# Substitutions in a helical minibinder against a MarR family regulator

The site on this target, a DNA-binding MarR family transcriptional regulator from Actinomycetes, posed a mixed chemical problem. Its helices presented leucine, valine, alanine and aromatic surfaces bordered by arginines, so a binder had to cover nonpolar patches while accommodating the charges beside them. All structures were computed, and every effect on binding reflects a prediction model's assessment of the interface rather than a measurement.

Target sequence: MPDKSSAPRVPSRTEITEIVGFLPLIAAFFDKARADMPADHEETFVGRGLTSRHGAVCVQLVPDQSLSVGELAARMGLALSTVSELVGDLDRAEWVSRTPDPANRRRTLVRLRPEKRDHMETFVARRAEPLLNALATLTPTQRDGFAAGLRAWAHEIRTWRT

Starting binder, 71 residues in three helices: DPDWLRELAEALVEFFGEYADIAHETGSPRLKETAFDMMLIMAVFFEELGERGDPEETERLQRELYRRVLR

Backbone model:
């Protein structure tokens, strides 16, 4: 029984509605993840005036590494003075520590404080795990299809808004 | 396998980057917070890609996305 002697079938209204119905789930996921904070987040982060830019600094330090202020600024695409201020705020709020680089005393090395590591790891994992777990169930061909779909959709969005 | 991981990371950066551009253009705090969460998801991919692939290319992708999200 040949399944490909004709043009690809047009999806039914039900099939189209089912596919696009998953899009609100993605939005709801991000809304829920935003509300899903570690118990002490208000006292230790938000209540100390820390923002998402401060969080972006901390995220880069999760792999138990130290980075200079210059390296952080380069990664974040922000001015050195801006990142220096973020790091100072984080140090005062006890999220990071600063030490002079032994090889270059003009450089400041920044490291996440060990007691904040579990907080940050949980924060990142809660947001990343659904996508990572989904990808783990896919074959290589399905992963290629997913990537191609994302690129195609990103292209159409870019075209649409210009 | 580094090839599929690199291709997927590039695709995600393109998609999340367009989202971040829209968030910036609209000025919506909600969209900016979502773009930030997308950036957090990508931090896991950048760590893995940097260990298994080309560190210079990983840094390029990271800088591109972070610049679009954190402006």

Substitutions always refer to the binder. Each design was built on the running best, initially the starting binder, and compared with it.

## Design 1: Y66N

Y66, in binder helix 3, had rested against target Q60, R75 and M76. With asparagine there, the design was expected to be a stronger binder and became the running best. N66 kept the M76 contact and formed hydrogen bonds to target Q60 and the R75 backbone, while binder helix 2 gained contacts with target V59 and V124. The small amide may have suited these polar partners, although the changes along helix 2 could also have contributed.

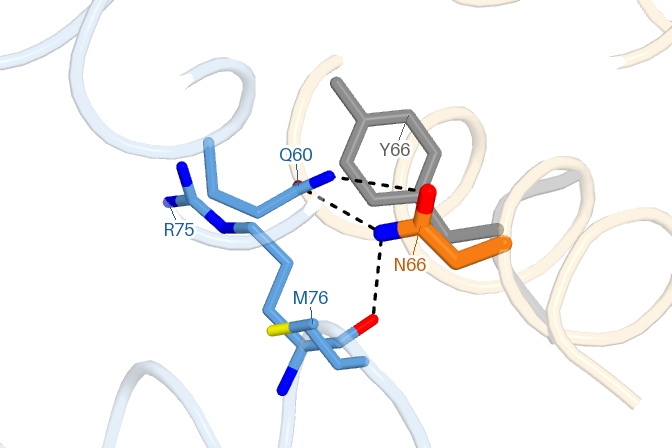
Y66N with target Q60, R75 and M76, showing the old side chain in gray, the new one in orange and target residues in blue, as in all close-ups. Each close-up shows one of several predicted models, with close polar atoms joined by dashes; the text goes by what most predictions agree on, which may be fewer bonds.

## Design 2: F45W and R63F

Binder F45, in helix 2, had contacted target L131, L132 and L135, and binder R63, in helix 3, had lain against target A74 and R75. The pair was predicted to be harmful and was dropped. W45 no longer reached L131, and F63 exchanged its partners for target G77. The larger indole may have fitted the leucine patch poorly, but either substitution could have been responsible.

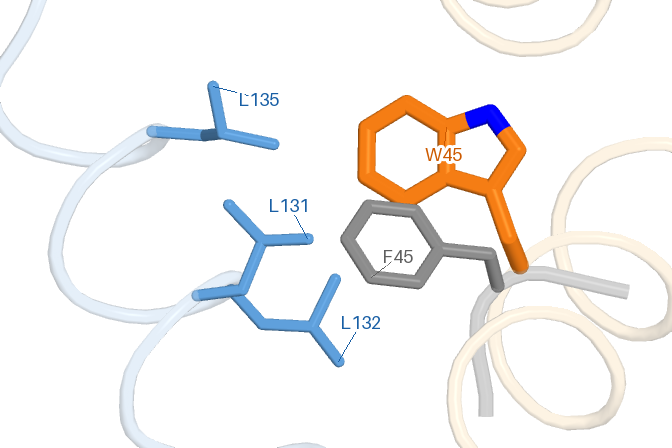
F45W with target L131, L132 and L135.

## Design 3: E7W and E59A

Binder E7, in helix 1, had a backbone hydrogen bond with target R151, while binder E59, in helix 3, formed a salt bridge with target R75. A weaker binder was expected from these substitutions, and neither was kept. W7 lay against target A147 and R151, but A59 had no persistent partner. The new aromatic contact perhaps failed to compensate for the lost polar ones.

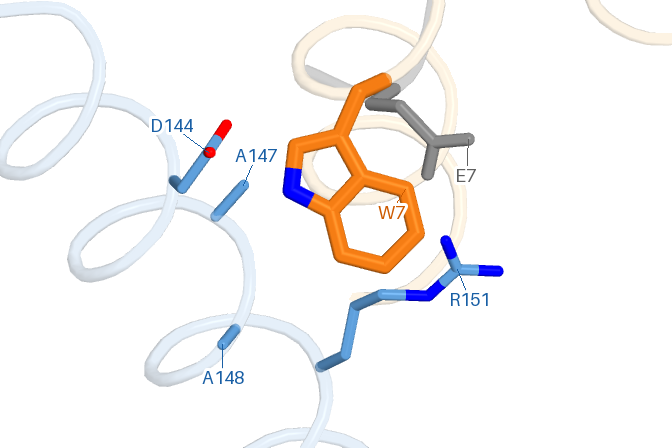
E7W with target D144, A147, A148 and R151.

## Design 4: A11S and R63E

The methyl group of binder A11, in helix 1, had sat among target A147, L150 and R151, and binder R63 had touched target A74 and R75. Together the substitutions were predicted to be harmful, so the running best stood. S11 formed hydrogen bonds to R151 and the A147 backbone but lost L150, and E63 retained only A74. A hydroxyl may have been a poor exchange for nonpolar packing, though its effect was not isolated.

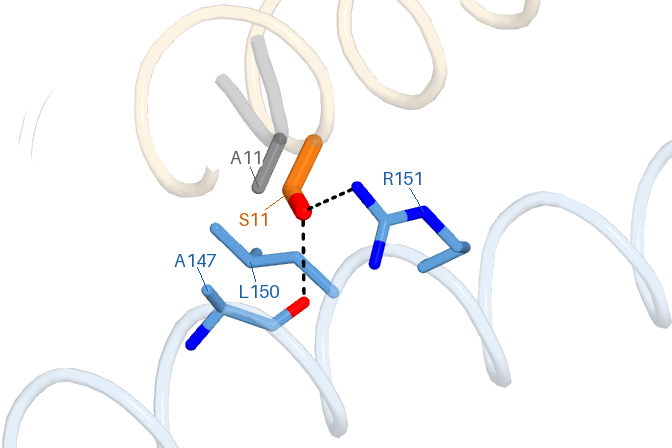
A11S with target A147, L150 and R151.

## Design 5: A11M and R63Y

Larger side chains replaced binder A11, next to target A147, L150 and R151, and binder R63, next to target A74 and R75. This design was expected to be a much weaker binder and was discarded. The model could not place it reliably, so no new contacts could be assigned. Crowding at position 11 was plausible, but this pair alone could not establish it.

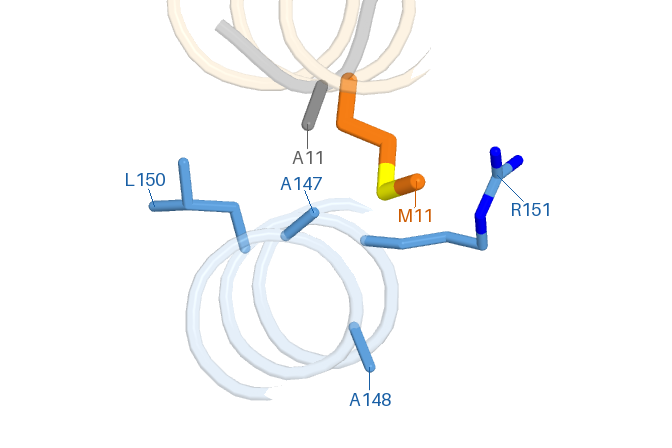
A11M with target A147, A148, L150 and R151.

## Design 6: N66M

Binder N66 had touched target M76 and formed hydrogen bonds to Q60 and the R75 backbone. Methionine was predicted to be harmful, and asparagine stayed. M66 lay against Q60 and M76 without either hydrogen bond, and the helix 2 contacts with target V59 and V124 gained in design 1 disappeared. In this background, the flexible nonpolar chain apparently supported a less favorable fit.

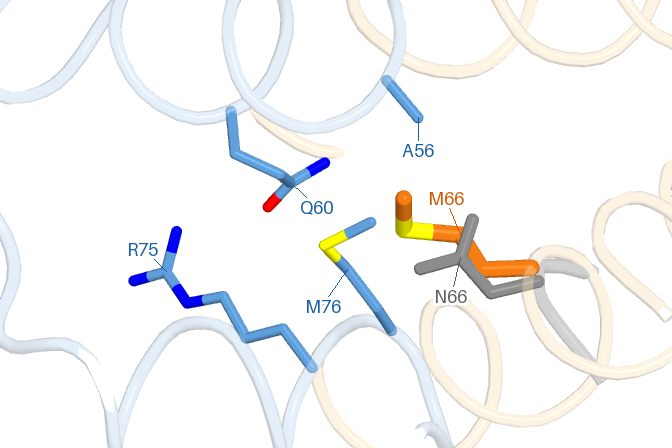
N66M with target A56, Q60, R75 and M76.

## Design 7: E7R and L40V

Binder E7 had its backbone hydrogen bond with target R151, and binder L40, in helix 2, had contacted target V59, F123, V124 and R127. The resulting design was expected to be a stronger binder, and both substitutions entered the running best. R7 formed a salt bridge with target D144. V40 kept the leucine's partners except V59, and binder V44 regained contact with target L132. Either the new charge pair or a closer fit around the smaller valine could have explained the gain.

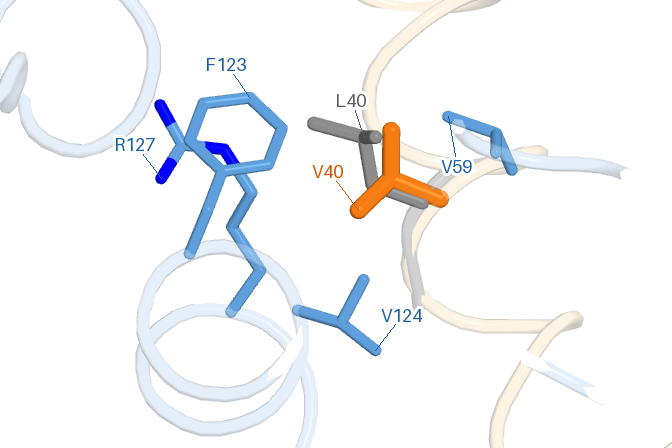
L40V with target V59, F123, V124 and R127.

## Design 8: R63Q

Binder R63, alongside target A74 and R75, was changed to glutamine. The substitution was predicted to be harmless, but offered no advantage and was not adopted. Q63 kept both contacts, suggesting that a positive charge was unnecessary here.

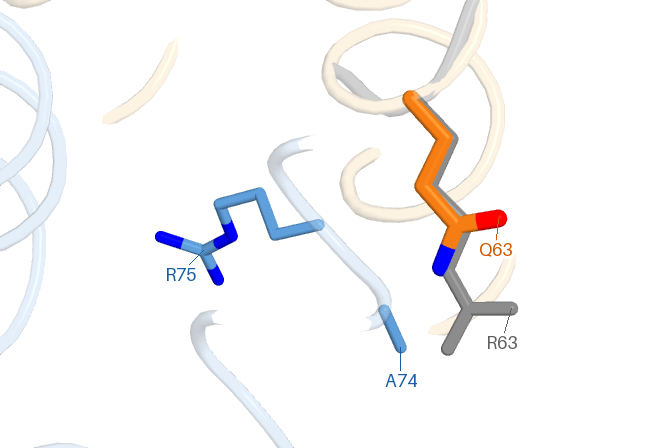
R63Q with target A74 and R75.

## Design 9: A11M

Binder A11, nestled against target A147, L150 and R151, was now replaced on its own. Methionine was predicted to be very harmful and was rejected. M11 touched A147 and R151 but not L150, and binder E10 lost its salt bridge with R151. The longer side chain probably prevented close approach of the helices, which could also have accounted for design 5.

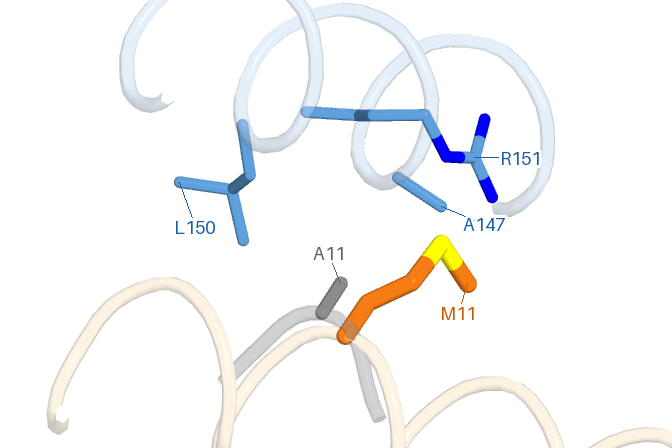
A11M with target A147, L150 and R151.

## Design 10: E10R and R30E

Binder E10, in helix 1, had paired with target R151. Binder R30, in helix 2, had paired with target D31 and formed a backbone hydrogen bond with the like-charged target R34. Reversing both charges was predicted to be harmless overall, and the running best was retained. R10 had no lasting contact, while E30 lay against R34. These salt bridges may have contributed little, or relief of repulsion near R34 may have offset their loss.

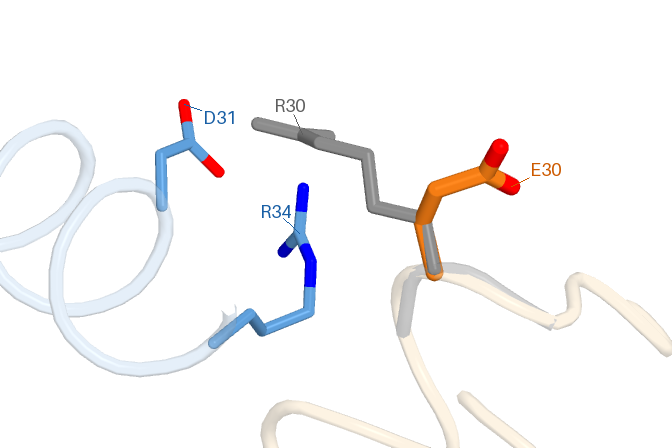
R30E with target D31 and R34.

## Design 11: E33Q

Binder E33, in helix 2, had lain against target R34 and formed a salt bridge with it. The glutamine variant was expected to be an equally strong binder and was not carried forward. Q33 preserved the contact without the charge pair, which therefore appeared dispensable.

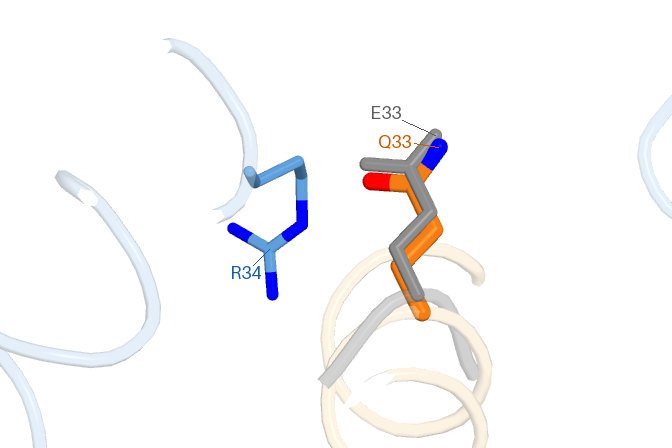
E33Q with target R34.

## Design 12: F15W and L70F

Binder F15, in helix 1, had contacted target L150, W153 and A154, and binder L70, in helix 3, had contacted target A56 and M76. Enlarging both gave what was expected to be a much weaker binder, and the pair was abandoned. Both kept their partners, and W15 added target I157, but binder A11 lost target L150 and binder F36 lost target S52. Extra bulk may have displaced neighboring residues, although these modest contact changes did not explain the size of the effect.

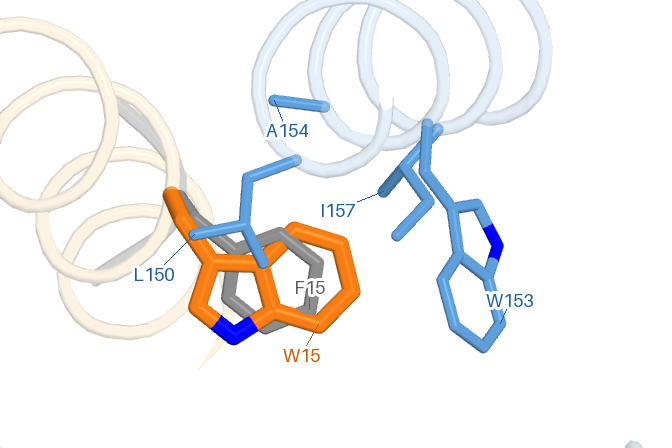
F15W with target L150, W153, A154 and I157.

## Design 13: A43L and R71H

Binder A43, in helix 2, had touched target P63, and the terminal binder R71 had only grazed target R53. The pair was predicted to be harmless but no improvement, and was set aside. L43 additionally reached target V59, Q60 and V124, while H71 remained marginal. Losses elsewhere, including the salt bridge from binder E59 to target R75, may have cancelled the added packing.

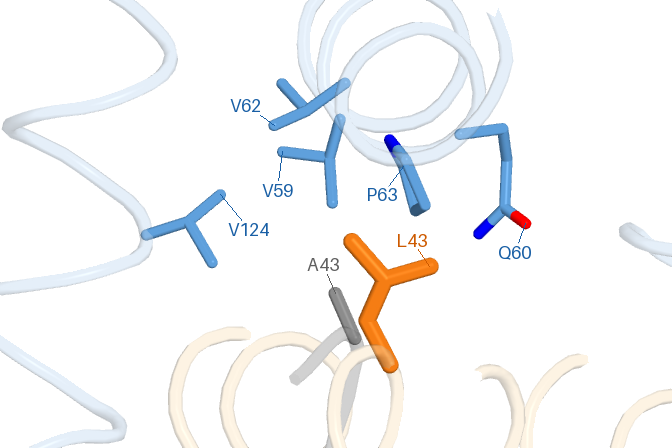
A43L with target V59, Q60, V62, P63 and V124.

## Design 14: N66Y

Binder N66, with its hydrogen bonds to target Q60 and the R75 backbone and its M76 contact, reverted to tyrosine. A binder of similar strength was expected, so asparagine remained. Y66 lay against target A56, Q60 and M76, and binder D37 gained a salt bridge with target R34. The contrast with design 1 suggested that the preference at position 66 depended on the background, which now included R7 and V40.

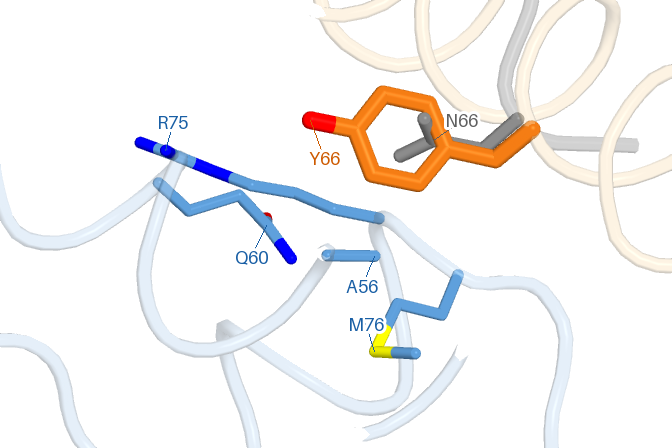
N66Y with target A56, Q60, R75 and M76.

## Design 15: G50R and E59L

Binder G50, in helix 2, had lacked a stable target contact, and binder E59 had formed a salt bridge with target R75. The combination was predicted to be helpful and became the running best. L59 lay against target A74 and R75, and binder E47 took over the salt bridge. R50 sat near the like-charged R75, which offered no obvious benefit. Added nonpolar contact with the charge still paired was a plausible explanation, as was better helix stability on replacing glycine, but neither substitution was tested alone.

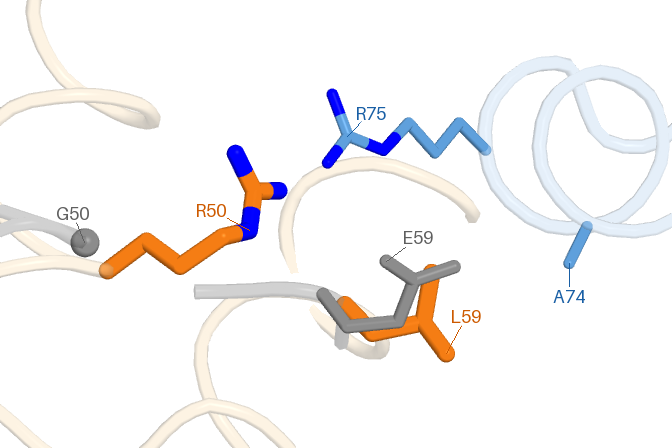
E59L and G50R with target A74 and R75.

## Design 16: A43S

Binder A43 now made only glancing contact with target V59 and Q60. Serine was predicted to be harmless, with no gain, and alanine was kept. S43 merely brushed target V59 and V124, consistent with a loosely enclosed position that had also accepted leucine.

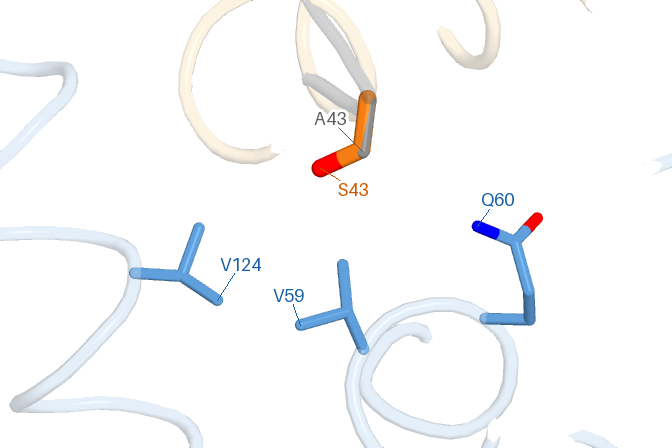
A43S with target V59, Q60 and V124.

## The resulting binder

The best design overall was design 15, carrying E7R, L40V, G50R, E59L and Y66N. It was expected to be a much stronger binder than the starting sequence, and its interface was modelled with confidence.

Final sequence: DPDWLRRLAEALVEFFGEYADIAHETGSPRLKETAFDMMVIMAVFFEELRERGDPEETLRLQRELNRRVLR

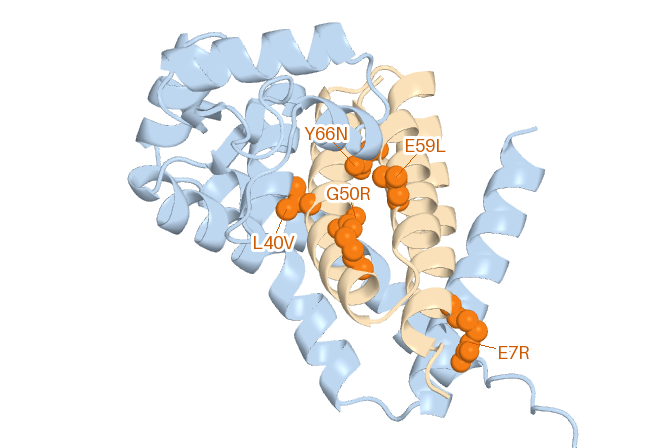
The whole final complex, with the target in pale blue, the binder in pale orange and side chains that differ from the start as orange spheres.

## What the predictions favored

The predictions favored closely fitted nonpolar side chains at the center of the interface. In binder helix 1, L8, A11, L12 and F15 covered the target surface around F146, A147, L150 and W153, with a small side chain at position 11 the clearest requirement. In helix 2, binder F36, V40, I41, V44 and F45 covered target A56, F30 and the stretch from F123 to L135. Binder L70 lay against target A56 and M76.

Around this core, the favored design paired binder R7 with target D144, and binder E14, E18, E25, D37 and E47 with target arginines. It placed binder L59 against target A74 and R75, although the benefits of positions 7, 40, 50 and 59 were seen only in pairs. Binder position 66 favored asparagine over methionine, with tyrosine comparable in a later background. Positions 33 and 63 accepted glutamine, and position 43 tolerated varied side chains.

The predictions argued most strongly against bulk at binder position 11 and, with less certainty about the individual substitutions, against larger aromatics at 15, 45 and 70. Additional contacts did not by themselves bring stronger predicted binding.